# Side-chain swaps in a minibinder against ParE

The target is the plasmid stabilization system protein ParE from Balneolaceae, or possibly one domain of it. Its site is a mostly helical surface, bordered by a strand, that mixes hydrophobic and charged side chains.

Target sequence: MSNLAFELDDAAEAEFYDIIEYYKQFDKELSLDFVKEFDDAVQRLMKFPKAGHPYLHQTQRIFLNRFPYAIVYKLYRDELIVVFAIMHMRRKPDYWEKRLNP

Starting binder, 83 residues: QSIGQIFQEYGVPSLKMLKAVLMNLKIESGQIEEEDLEDYIELRELLIEVLKRMIEKGASEESLEIAIEAIEAAEEAIEEARQ

All structures here are computed, and each outcome reflects how a predictive model rates the interface, not an experiment.

In the starting design, the binder's second helix lays L15, L18, V21, L22 and L25 against a hydrophobic strip that includes target F6, F16, L32 and V35. Its first helix touches target Y17. Each variant carries swaps in the binder and is compared with the parent sequence, the best design up to that point. Only a variant that ranks higher becomes the new parent.

## M23L/I55K

What follows from M23L/I55K? The pair is predicted to stabilize the complex and is carried forward. Neither position, in the second and third helices respectively, keeps steady contact with the target before or after. Elsewhere, binder S14 gains packing on target F6 and E7 and a hydrogen bond to the backbone of target L8, while binder F7 and Q8 stop packing on target Y17. Any effect is presumably indirect, and the contacts do not explain it.

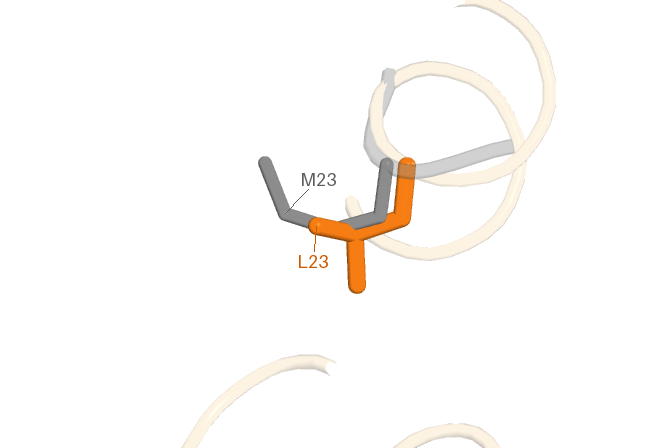
M23L has no target residue near enough to draw; close-ups show the old side chain in gray, the new in orange and target residues in blue. The close-ups each come from a single predicted structure, whose polar contacts are dashed; a bond that most other predictions lack is treated as absent in the text.

## G4A/Q8L

How does G4A/Q8L, in the first helix, compare? It ranks lower and is dropped. Binder A4 only grazes target Y17, as the glycine does, while the new leucine packs on target E13. Binder Q5 gains a hydrogen bond to target Y17, but binder V21 loses its packing on that ring. That loss may outweigh the gains.

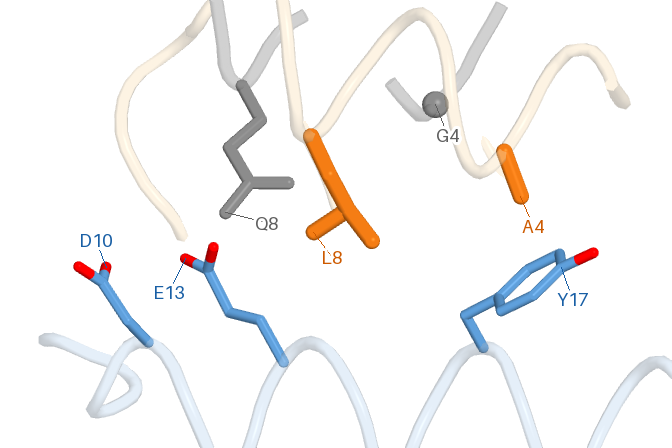
G4A and Q8L with target D10, E13 and Y17.

## S14G/E28Q

What does the model make of S14G/E28Q? The variant is predicted to be strongly deleterious, with no reliable placement on the target. In the parent, binder S14 sits against the target's strand and binder E28 forms a salt bridge with target K24. Glycine removes a side chain and loosens the backbone, while glutamine removes the charge. Either could be responsible.

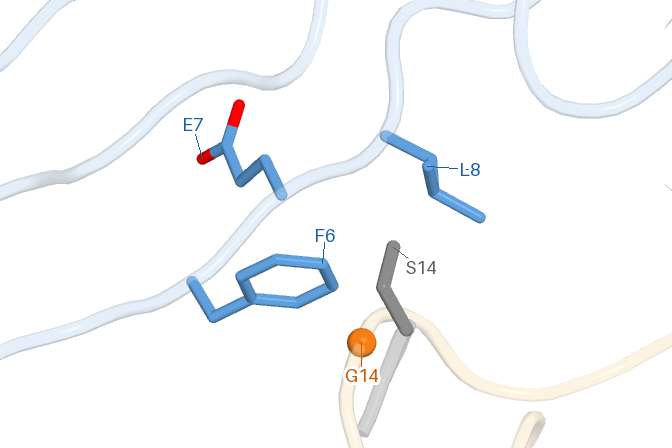
S14G with target F6, E7 and L8.

## G4S/L25K

Is G4S/L25K more or less likely to bind? Far less, by the model, which cannot settle on a pose. Binder G4 hardly reaches target Y17, but binder L25 packs on target I20, L32 and V35. Putting a charge among these hydrophobic residues is the likelier cause, though the swaps are not separated.

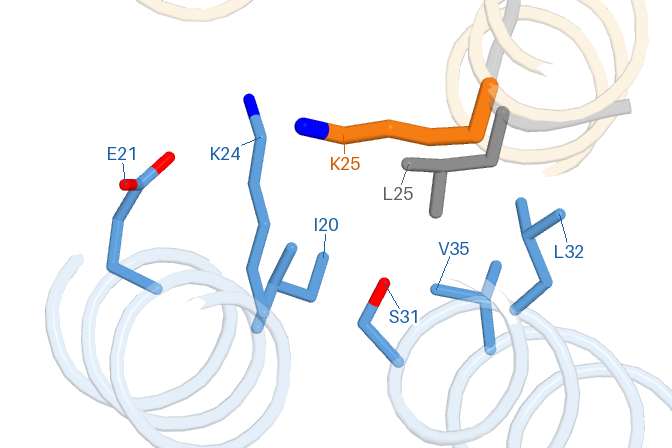
L25K with target I20, E21, K24, S31, L32 and V35.

## Q5H/Q8M/S29N

Where does Q5H/Q8M/S29N rank? Higher, so it becomes the parent sequence. Binder H5 makes no lasting contact, but M8 packs on target E13 and Y17, where the glutamine only brushes target D10 and E13. Near the end of the second helix, binder N29 turns a glancing contact into hydrogen bonds with the backbone of target K28 and E29, and packs on target K28 and L32. A flexible methionine and a neutral amide both plausibly help.

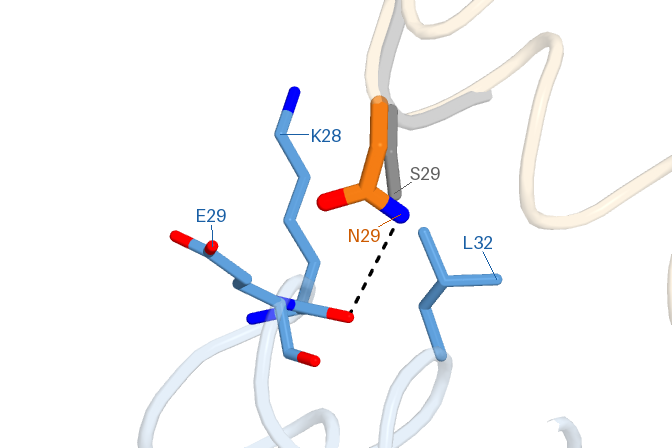
S29N with target K28, E29 and L32.

## L15Q/L18K/N29D

What happens with L15Q/L18K/N29D? A large destabilization is predicted, and the binder's position becomes uncertain. Binder L15 normally packs on target F6, and binder L18 on target F6, F16, F38 and V42. Both turn polar at once, while aspartate at 29 cannot donate the amide's hydrogen bonds to the target backbone. The blame cannot be assigned to one swap.

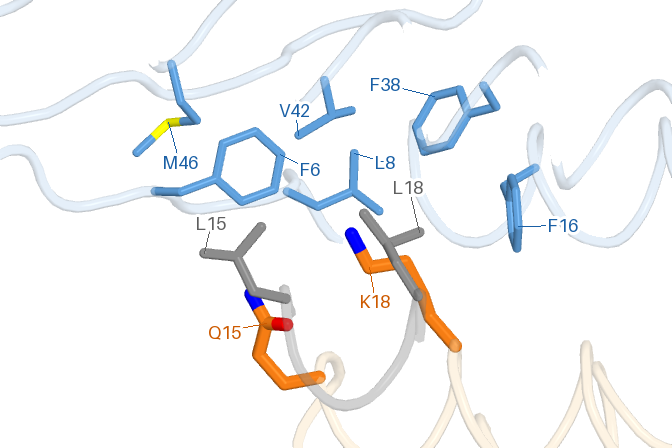
L15Q and L18K with target F6, L8, F16, F38, V42 and M46.

## M17I/L25H/N29E

How does M17I/L25H/N29E fare? It ranks far lower, without a dependable docked structure. Isoleucine replaces a flexible methionine that packs on target E13, histidine brings polarity to target L32 and V35, and glutamate puts a negative charge near target E29. The last two look the least compatible with their surroundings.

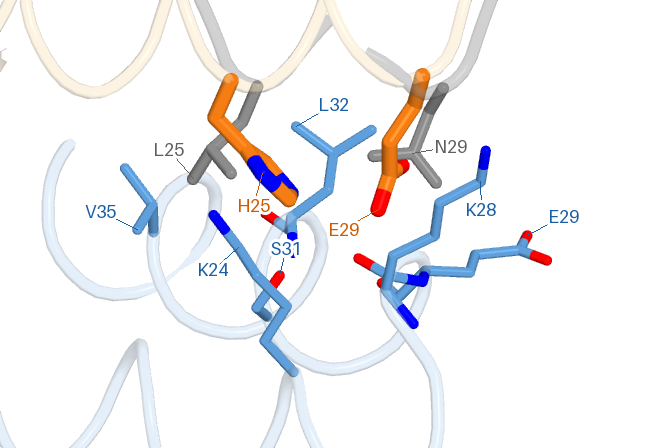
L25H and N29E, laid onto the parent's pose, with target K24, K28, E29, S31, L32 and V35.

## L15Q/M17S

What is expected of L15Q/M17S? It is predicted to be beneficial, and both swaps are kept. Binder Q15 trades packing on target F6 for a hydrogen bond to its backbone. Binder S17 gives up the methionine's contact with target E13 and hydrogen-bonds to target Y17.

The first helix also engages: binder H5 packs on target Y17 and hydrogen-bonds to target D18, and nearby binder S2 meets target E21. Binder S14 loses its strand contacts. This rearrangement may underlie the gain, and it shows that L15Q can be accommodated.

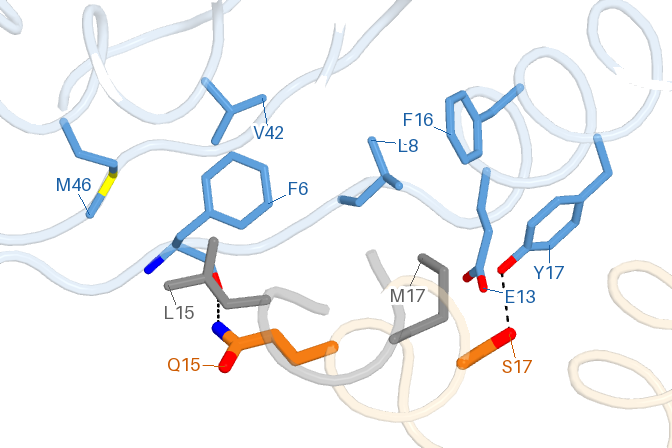
L15Q and M17S with target F6, L8, E13, F16, Y17, V42 and M46.

## S17E/L22M

Does S17E/L22M stabilize or destabilize the complex? It is predicted to destabilize it severely, leaving no trustworthy pose. Glutamate replaces the small hydroxyl that bonds to target Y17 and could be repelled by target E13. Methionine stays hydrophobic but may fit target V35 less well than binder L22 does.

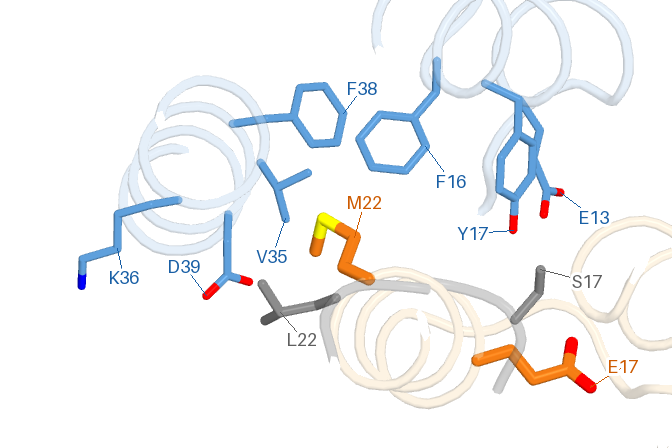
S17E and L22M with target E13, F16, Y17, V35, K36, F38 and D39.

## S14N/L25Y/E28T

What comes of S14N/L25Y/E28T? By the model it is much less likely to bind, and its orientation is unresolved. The swaps alter the serine that now hydrogen-bonds to target E13, the leucine resting on target S31, L32 and V35, and the glutamate paired with target K24. Crowding by tyrosine and loss of the salt bridge are both possible causes.

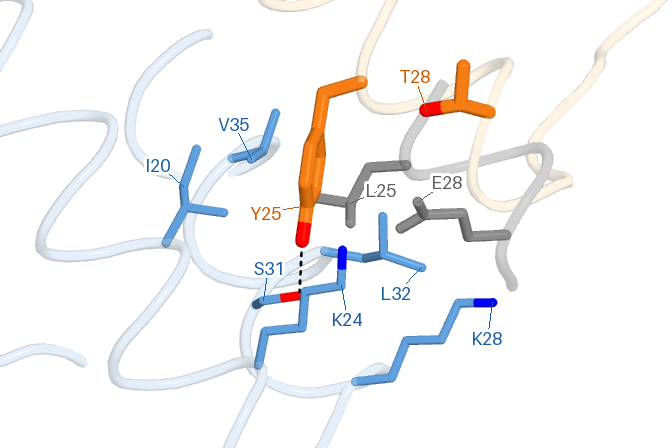
L25Y and E28T with target I20, K24, K28, S31, L32 and V35.

## L18R

What does L18R do on its own? It is predicted to stabilize the complex and joins the parent sequence. Binder R18 keeps the leucine's packing on target L8 and F16, loses that on target Y17 and forms no salt bridge. Arginine's long stem can pack while its charged tip reaches water, which may explain tolerance, but the contacts do not explain the gain. The earlier L18K had other swaps and a different parent, so it does not show that charge is excluded here.

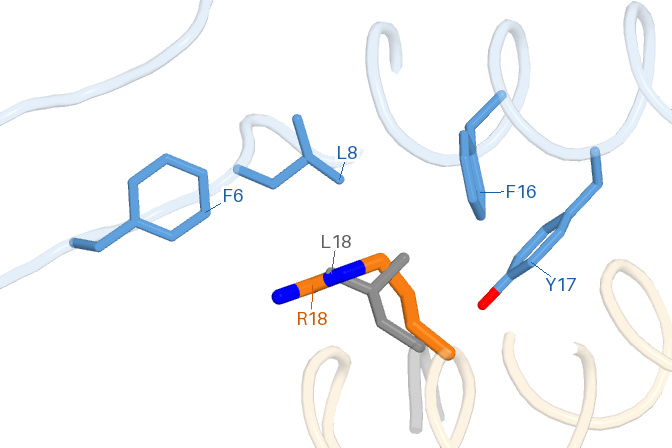
L18R with target F6, L8, F16 and Y17.

## H5S/S17L/N29H

How is H5S/S17L/N29H rated? It falls far below the parent, and the model cannot place it with confidence. Each swap replaces a hydrogen-bonding residue: binder H5 bonds to target D18, binder S17 to target Y17, and binder N29 to the target backbone. Serine may be too short, leucine has no polar group, and histidine presents its donor at a different angle.

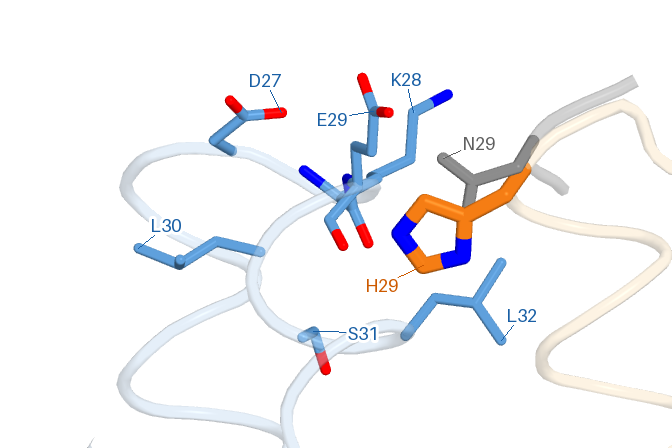
N29H, laid onto the parent's pose, with target D27, K28, E29, L30, S31 and L32.

## N29D/Q31H

What is the effect of N29D/Q31H? It is predicted to be highly deleterious. Binder D29 still packs on target K28 and L32, but loses both backbone hydrogen bonds and sits close to the like charge of target E29. In the following loop, binder H31 gains a hydrogen bond to target E29, while binder K26 loses contact with target L32. Aspartate has nearly asparagine's shape, so the pattern suggests that donor ability and neutrality matter here.

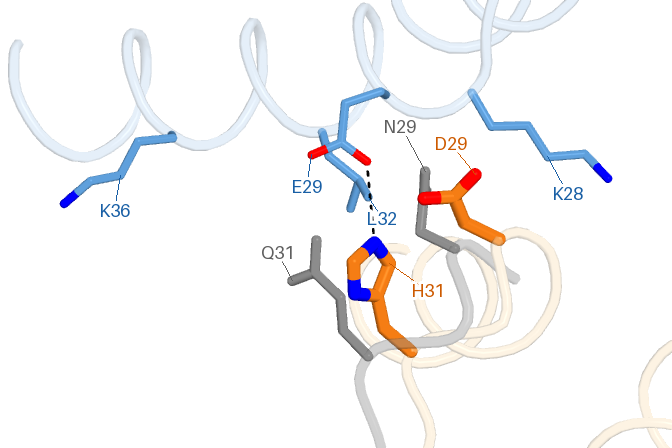
N29D and Q31H with target K28, E29, L32 and K36.

## M8R

Where does M8R leave the design? Far lower in the ranking. Binder R8 forms a salt bridge with target D10 and retains the methionine's packing on target E13, A14 and Y17, while binder H5 shifts its packing from target D18 to A14. The contacts alone hardly account for so large a drop. Perhaps partly burying the charge costs more than the salt bridge returns.

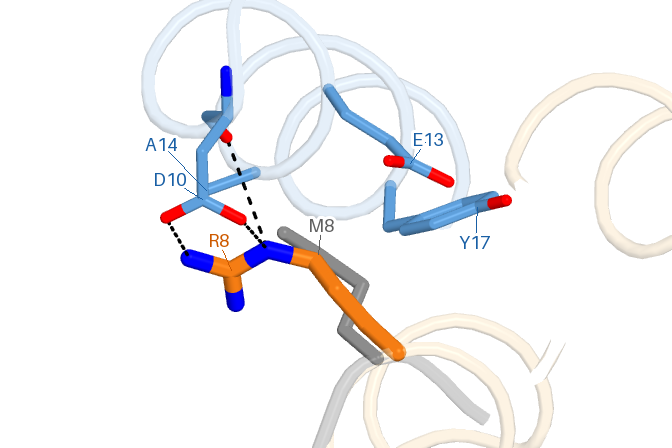
M8R with target D10, E13, A14 and Y17.

## L25K/K26R/Q31N

How does the complex respond to L25K/K26R/Q31N? The prediction is a major destabilization, with no well-defined pose. K26R keeps the charge of a residue packed on target L32, and Q31N shortens one that scarcely meets the target. Lysine at 25, replacing a leucine on target I20, S31 and L32, is again the main suspect.

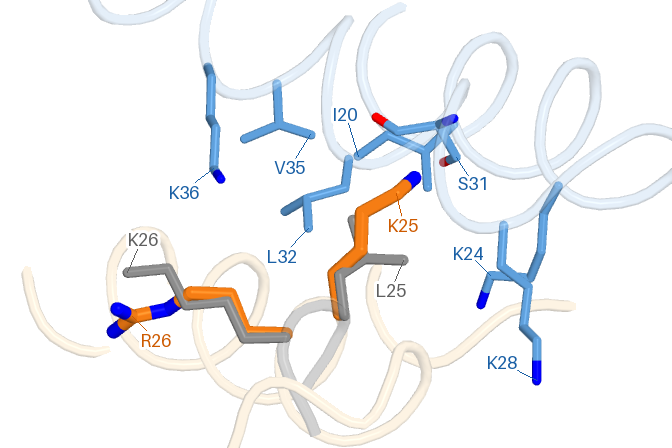
L25K and K26R, laid onto the parent's pose, with target I20, K24, K28, S31, L32, V35 and K36.

## K26F/E28D

Is K26F/E28D beneficial, neutral or deleterious? Strongly deleterious, according to the prediction. Binder F26 packs on target L32 as the lysine does, and binder D28 keeps the salt bridge to target K24. However, the backbone hydrogen bond between binder position 28 and target K28 disappears. The shorter acid may shift the helix end, though the phenylalanine could also contribute.

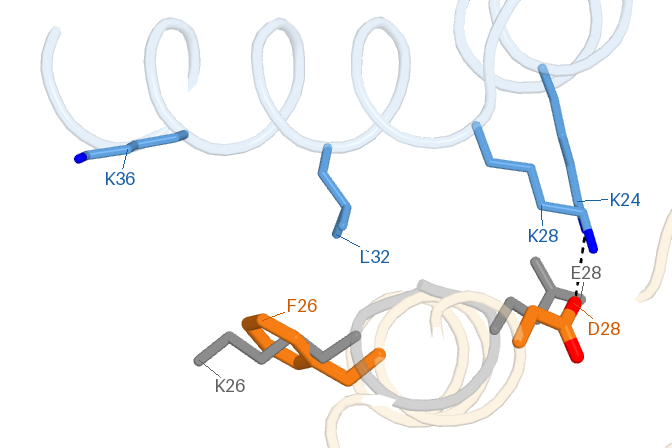
K26F and E28D with target K24, K28, L32 and K36.

## L25W/Q31I

What about L25W/Q31I? This variant is far less likely to bind, by the model, and no convincing complex emerges. Binder Q31 makes only marginal contact with target L32 and K36, which points toward the tryptophan. It may be too bulky for the space by target I20, S31 and L32, suggesting that hydrophobicity alone is not enough.

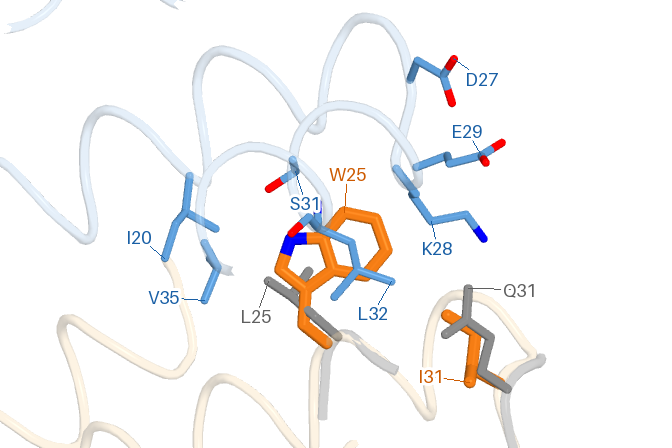
L25W and Q31I with target I20, D27, K28, E29, S31, L32 and V35.

## The resulting design

The best design carries Q5H/Q8M/L15Q/M17S/L18R/M23L/S29N/I55K. It ranks far above the start, and its interface is predicted with confidence.

Final sequence: QSIGHIFMEYGVPSQKSRKAVLLNLKIENGQIEEEDLEDYIELRELLIEVLKRMKEKGASEESLEIAIEAIEAAEEAIEEARQ

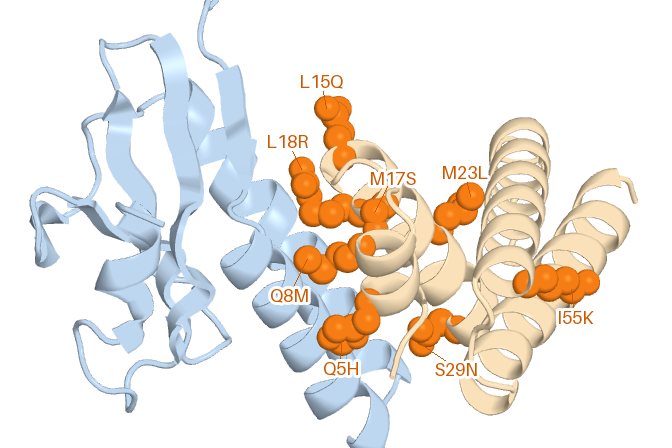
The whole final complex, with the target pale blue, the binder pale orange and side chains that differ from the start as orange spheres.

## What ParE wants from a binder

The predictions favor a hydrophobic middle in the second helix: binder V21 on target Y17, L22 on target V35, and L25 on target I20, S31 and L32. Every variant with a charged or aromatic residue at 25 loses its pose, although each carries other swaps too.

Around that middle, they favor precise polar contacts. Binder H5 bonds to target D18, and small serines at binder 14 and 17 bond to target E13 and Y17. Binder E28 pairs with target K24, and the neutral amide of binder N29 bonds to the target backbone. Variants with larger residues in place of S17, acids or histidine in place of N29, or replacements for E28 all rank far lower, again in combination.

The single swaps give the clearest evidence. Arginine is favored over leucine at binder 18, against target L8 and F16, while methionine is strongly favored over arginine at binder 8, against target E13, A14 and Y17. Avoid judging a charge by its salt bridges alone, since the predictions prefer the arginine that makes none.